# Side-chain swaps in a minibinder against a Desulfococcus sulfur relay protein

The target is a Desulfococcus sulfur relay protein of the TusE/DsrC/DsvC family, or possibly one domain of it: MATIEFKGKEFDVDEDGFITDYKQWNQEWVEYVKEQEGIDELTDEHHLVVKVLQEYYEKNGIAPMVRVLSKLTKMKLKHIYELFPSGPGKGACKMAGLPKPTGCV

The starting design is a 66-residue minibinder: SRLIMRLINLMELIPDRKDKVYFILQFMMDHEELKRVGERYTDLFNNSGDVEGVLDKLERWIYRNR

Co-folded model of the target and the binder:
Amino acid sequence: MATIEFKGKEFDVDEDGFITDYKQWNQEWVEYVKEQEGIDELTDEHHLVVKVLQEYYEKNGIAPMVRVLSKLTKMKLKHIYELFPSGPGKGACKMAGLPKPTGCV
Amino acid sequence: SRLIMRLINLMELIPDRKDKVYFILQFMMDHEELKRVGERYTDLFNNSGDVEGVLDKLERWIYRNR
């Protein structure tokens, strides 16, 4: 396990770079992941995906499968990859501060 | 390949055929060795919405390349 510092904030992460304590999530974490993913700017669609993921996780205790995320956001799978180049797991769930989803390596 | 065998083992645990298509496409898109194939079939699925047709094509490709 490791600790990341970004813009004066600290985050404890697993070996794949996912936050290990969801309560550490904040806007600096979002910015950190944005930079790691090479995303030029976060749009309303990015924020919607993160919000949907967090709401689902807070209600259910697990990240949604990608089909569920696609349904809830009304975004096709390809569009989610356009927003998050590393995909819904390594990209979007990571940015949302969720644990690595089921089926992600 | 080891990666394709892992995909086969995981996807065979998924009974719902629509869930299986999404899982396979995500798996392929998330692994560099399979990403080009994943993009092709993701485009096909996005354009058609044909779960059974896309799944049949995916399974044929996957088992051929194991």

The target site includes Val66, Arg67, Ser70, Leu77, Lys78, Tyr81, Pro88 and Gly89 in helices, and Lys76, Pro85, Ser86, Gly87 and Cys104 in loops. The binder meets it mainly through its second and third helices.

No affinity data from experiments support these structures or outcomes; all are predictions. Each candidate makes one swap in the parent sequence, meaning the best design so far, and is compared with it.

## 1. Leu25 to Val

Leu25, in the binder's second helix, rests against target Leu77. With Val there, computed binding goes down, and no reliable pose emerges. Valine is also hydrophobic, but it is probably too short to reach as leucine does.

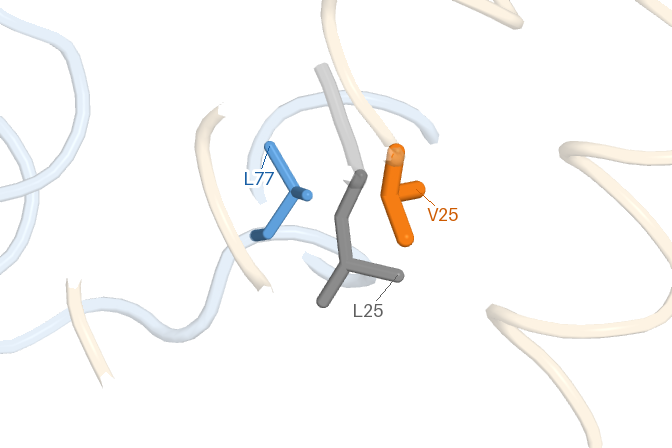
Leu25 to Val beside target Leu77, with the old side chain gray, the new one orange and target residues blue, as in all close-ups. Dashes in these pictures mark polar contacts in a single prediction; only those that persist from model to model count as bonds in the text.

## 2. Asp19 to Thr

Binder Asp19, also in the second helix, forms a salt bridge with target Arg67. The swap to Thr lowers computed binding and leaves the placement uncertain. A neutral hydroxyl is likely a poor substitute for a carboxylate facing arginine.

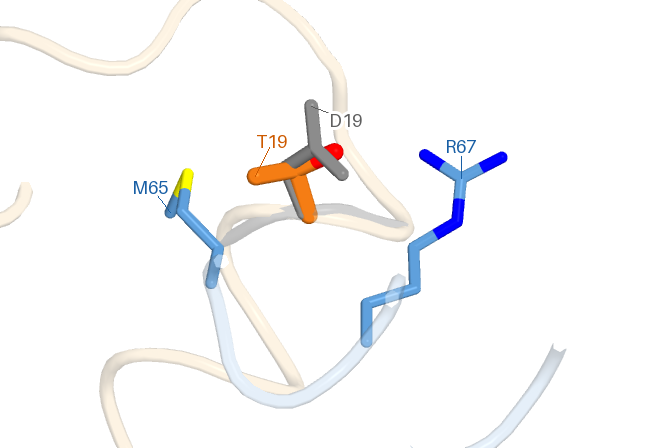
Asp19 to Thr, overlaid on the parent's pose, with target Met65 and Arg67.

## 3. Asp43 to Ala

In the binder's third helix, Asp43 lies against target Lys78 and pairs with its charge. Computed binding falls with Ala, and the docking becomes doubtful. A methyl group cannot form the salt bridge, which may explain the loss.

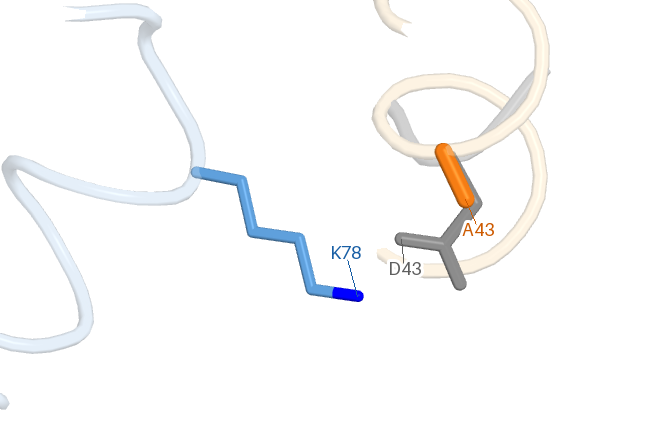
Asp43 to Ala, overlaid on the parent's pose, with target Lys78.

## 4. Lys18 to Trp

Lys18, in the binder's second helix, leans on target Arg67, bringing like charges together. Replacing it with Trp sends computed binding down, with no dependable pose. The repulsion is removed, but the rigid indole may be too bulky here.

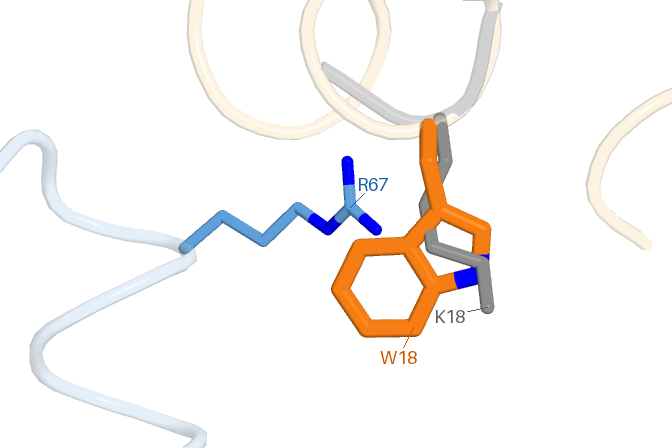
Lys18 to Trp, overlaid on the parent's pose, with target Arg67.

## 5. Tyr22 to Ala

Binder Tyr22 covers target Val66 and Arg67 from the second helix. Cutting it back to Ala reduces computed binding, and the binder has no clear placement. The ring presumably supplies a broad packing surface that alanine lacks.

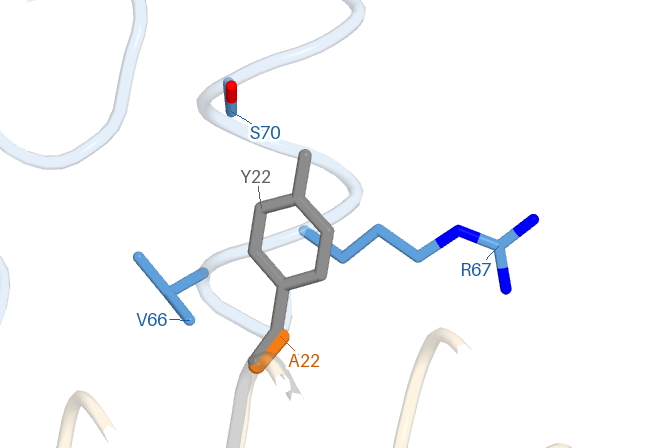
Tyr22 to Ala, overlaid on the parent's pose, with target Val66, Arg67 and Ser70.

## 6. Met29 to Ile

Further along that helix, binder Met29 sits against target Tyr81. With Ile, computed binding drops and the pose is unreliable. Flexible methionine can settle along an aromatic ring, a fit that the shorter, branched isoleucine may miss.

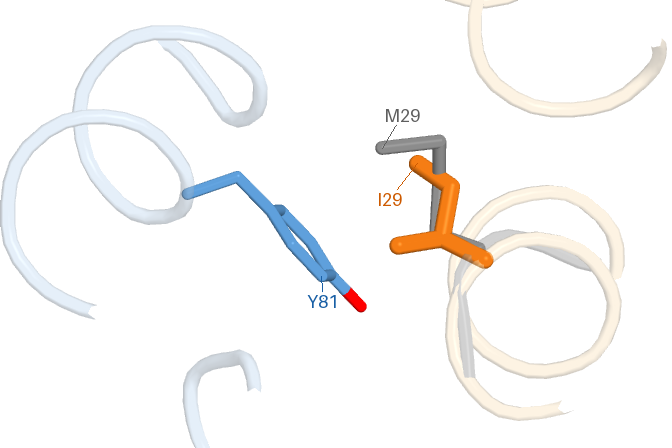
Met29 to Ile, overlaid on the parent's pose, with target Tyr81.

## 7. Lys35 to Arg

Lys35, in the binder's third helix, only grazes target Pro85. Swapping it to Arg leaves computed binding about level, so Lys stays. Arginine brushes Pro85 just as lightly and keeps the same charge, so the target probably sees little difference.

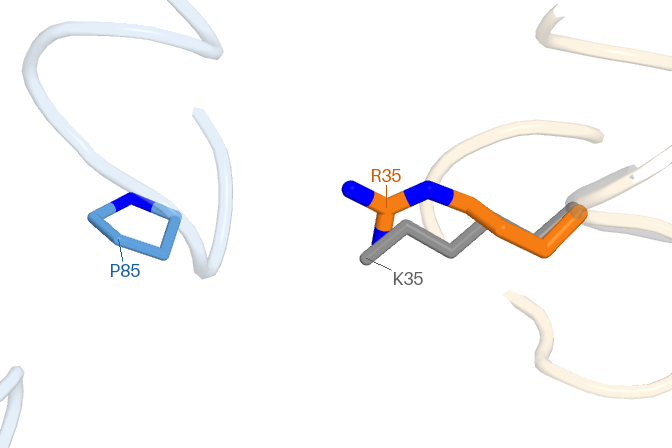
Lys35 to Arg beside target Pro85.

## 8. Asp43 to Met

This candidate puts Met in place of binder Asp43, the salt-bridge partner of target Lys78. Computed binding goes down, and no convincing pose is found. Methionine offers more surface than alanine, yet both fall short, pointing to the missing negative charge.

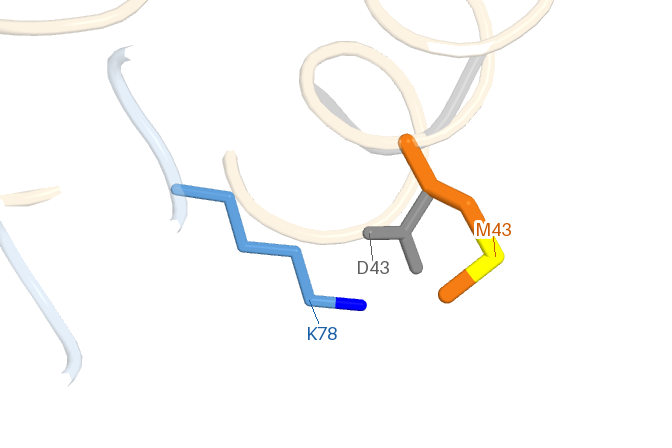
Asp43 to Met, overlaid on the parent's pose, with target Lys78.

## 9. Leu25 to Met

Binder Leu25, which touches target Leu77, now becomes Met. Computed binding holds roughly steady, and the parent sequence stands. Methionine still reaches Leu77, suggesting that a sufficiently long hydrophobic chain serves here. Elsewhere, binder Thr42 loses contact with target Lys78, and binder Asn46 loses its backbone hydrogen bond with target Lys76.

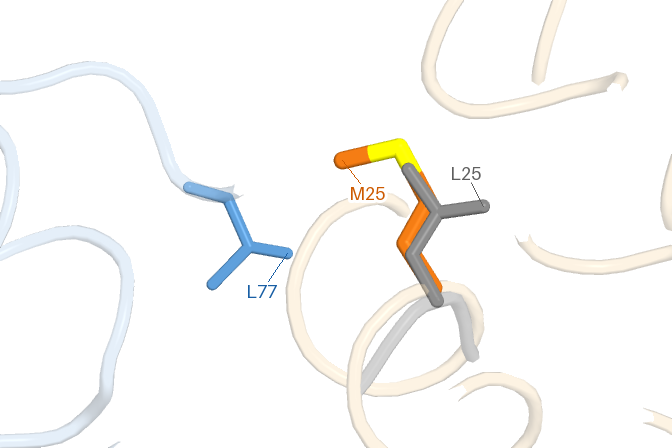
Leu25 to Met beside target Leu77.

## 10. Gln26 to Asn

Gln26, in the binder's second helix, nestles against target Val66 and Pro88. Shortening it to Asn takes computed binding down and leaves the docking unsettled. The amide remains while one methylene goes, so reach and fit seem to matter.

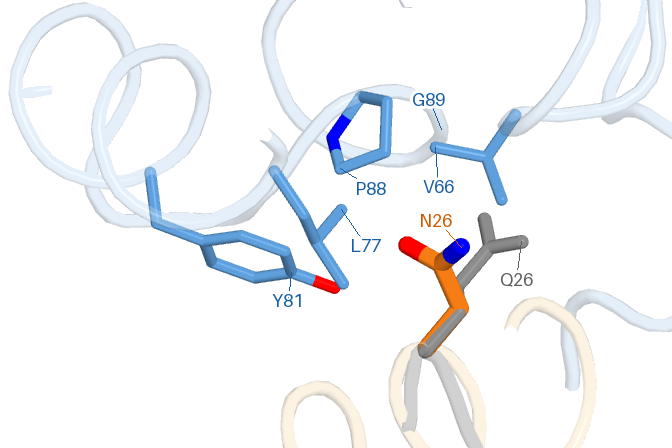
Gln26 to Asn, overlaid on the parent's pose, with target Val66, Leu77, Tyr81, Pro88 and Gly89.

## 11. Lys18 to Glu

Binder Lys18, with its positive charge close to target Arg67, is swapped to Glu. Computed binding goes up, and this candidate becomes the parent sequence. Glu18 still lies along Arg67 and now forms a salt bridge with it. The likely benefit is turning repulsion into attraction without tryptophan's bulk.

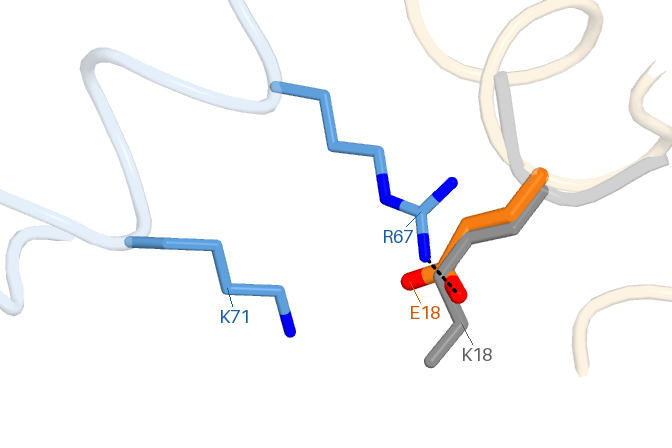
Lys18 to Glu with target Arg67 and Lys71.

## 12. Gln26 to Phe

On the parent sequence carrying Glu18, Phe replaces binder Gln26, the neighbor of target Val66 and Pro88. Computed binding falls sharply, and no pose is trustworthy. Although those neighbors are nonpolar, a rigid ring may crowd them. Taken with Asn, this suggests a narrow tolerance for size and shape.

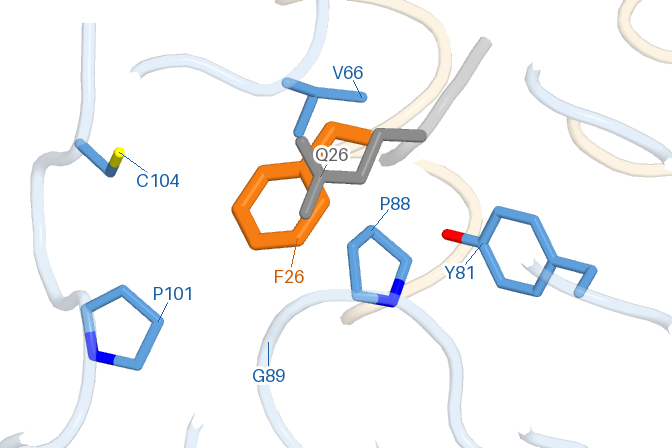
Gln26 to Phe with target Val66, Tyr81, Pro88, Gly89, Pro101 and Cys104.

## 13. His31 to Glu

His31, in the loop after the binder's second helix, touches target Val105. The swap to Glu brings a large drop in computed binding and an uncertain placement. A carboxylate may sit poorly beside valine, though this contact alone hardly explains so large an effect.

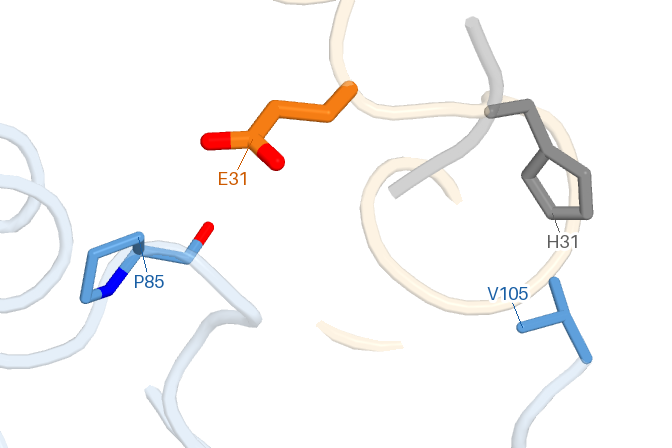
His31 to Glu, overlaid on the parent's pose, with target Pro85 and Val105.

## 14. Leu25 to Lys

Here Lys takes the place of binder Leu25, next to target Leu77. Down goes computed binding, by a wide margin, and the pose cannot be trusted. Lysine has length, like methionine, but probably brings an unwelcome positive charge to a hydrophobic spot near target Lys78.

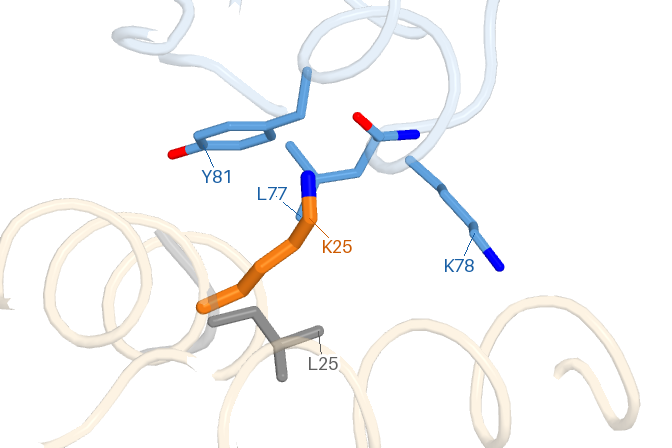
Leu25 to Lys, overlaid on the parent's pose, with target Leu77, Lys78 and Tyr81.

## 15. Asn46 to Glu

Asn46, in the binder's third helix, touches target Lys76 and makes a backbone hydrogen bond with it. With Glu, computed binding rises greatly, and the swap joins Glu18 in the parent sequence.

Glu46 lies against target Lys76 and Leu77 and hydrogen-bonds to the backbone of Leu77 and Lys78. Its longer chain plausibly delivers the carboxylate to backbone NH groups, which are good partners for a negative charge. The gain comes even though binder Leu25 loses contact with Leu77.

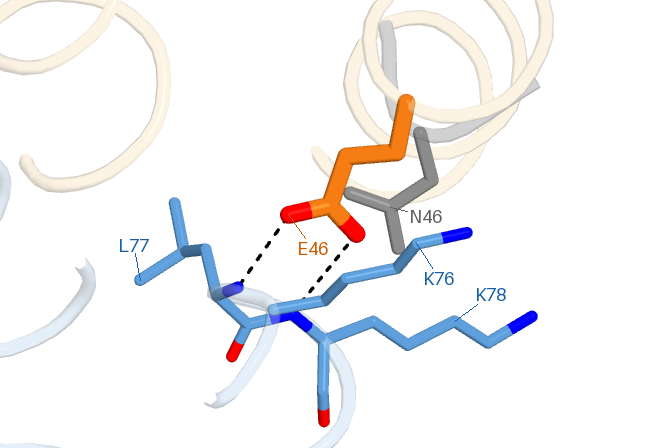
Asn46 to Glu with target Lys76, Leu77 and Lys78.

## 16. Asp43 to Trp

With Glu18 and Glu46 in place, binder Asp43, still paired with target Lys78, becomes Trp. Computed binding declines. Trp43 makes no lasting contact with the target. Small, flexible and aromatic replacements have all fared worse here, which suggests that neutral surface cannot replace the salt bridge.

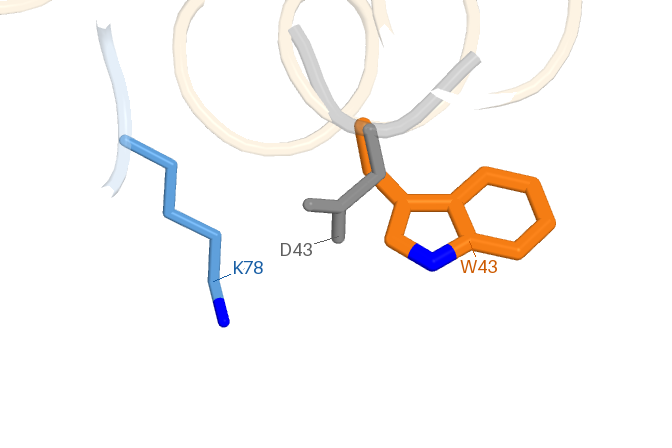
Asp43 to Trp beside target Lys78.

## 17. Pro15 to Lys

Pro15, in the loop before the binder's second helix, has no consistent target contact. Changing it to Lys makes little difference to computed binding, so Pro remains. Lysine finds no regular partner either, probably because the position lies outside the interface.

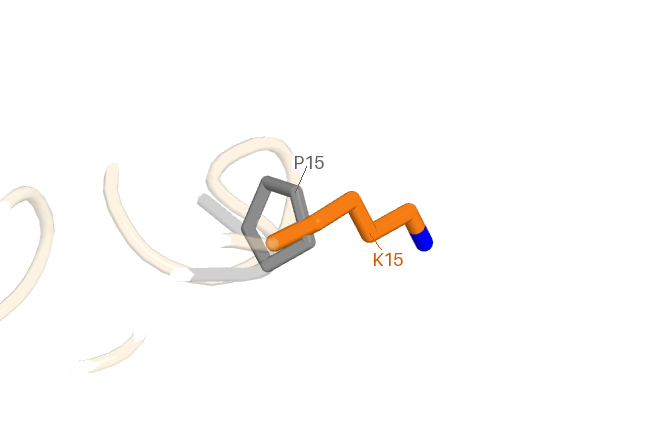
Pro15 to Lys, with no target residue close enough to be drawn.

## The final design

The best design is candidate 15, which carries Lys18 to Glu and Asn46 to Glu. Its computed binding is far above that of the start, and its interface is predicted with confidence.

Its sequence is: SRLIMRLINLMELIPDREDKVYFILQFMMDHEELKRVGERYTDLFENSGDVEGVLDKLERWIYRNR

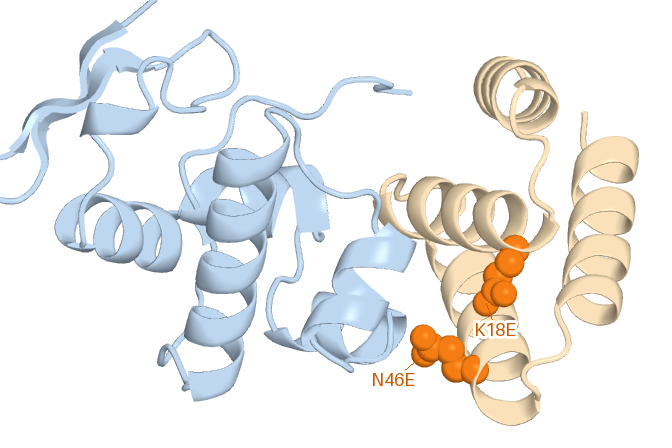
The final complex, with the target pale blue, the binder pale orange and the changed side chains at 18 and 46 as orange spheres.

## What this target wants from a binder

The predictions favor acidic side chains facing the target's basic patches. Binder Asp16, Glu18 and Asp19 form salt bridges with target Arg67, while binder Asp43 pairs with target Lys78. Binder Glu46 reaches the backbone of target Leu77 and Lys78, with binder Thr42 packed against the same residues.

Between these patches, the predictions favor well-fitted side chains: aromatic Tyr22 over target Val66 and Arg67, mid-sized Gln26 against target Val66, and flexible Met29 against target Tyr81, to which binder Asp30 also hydrogen-bonds. Leu or Met at binder position 25 and His at 31 are the cautious choices, although neither position keeps a steady contact in the final model.

The predictions argue against neutralizing binder Asp19 or Asp43, placing Lys or Trp at 18, shrinking Tyr22, resizing Gln26 or branching at 29. They also disfavor Val or Lys at 25 and Glu at 31, so negative charge appears to help where the target offers it a suitable partner.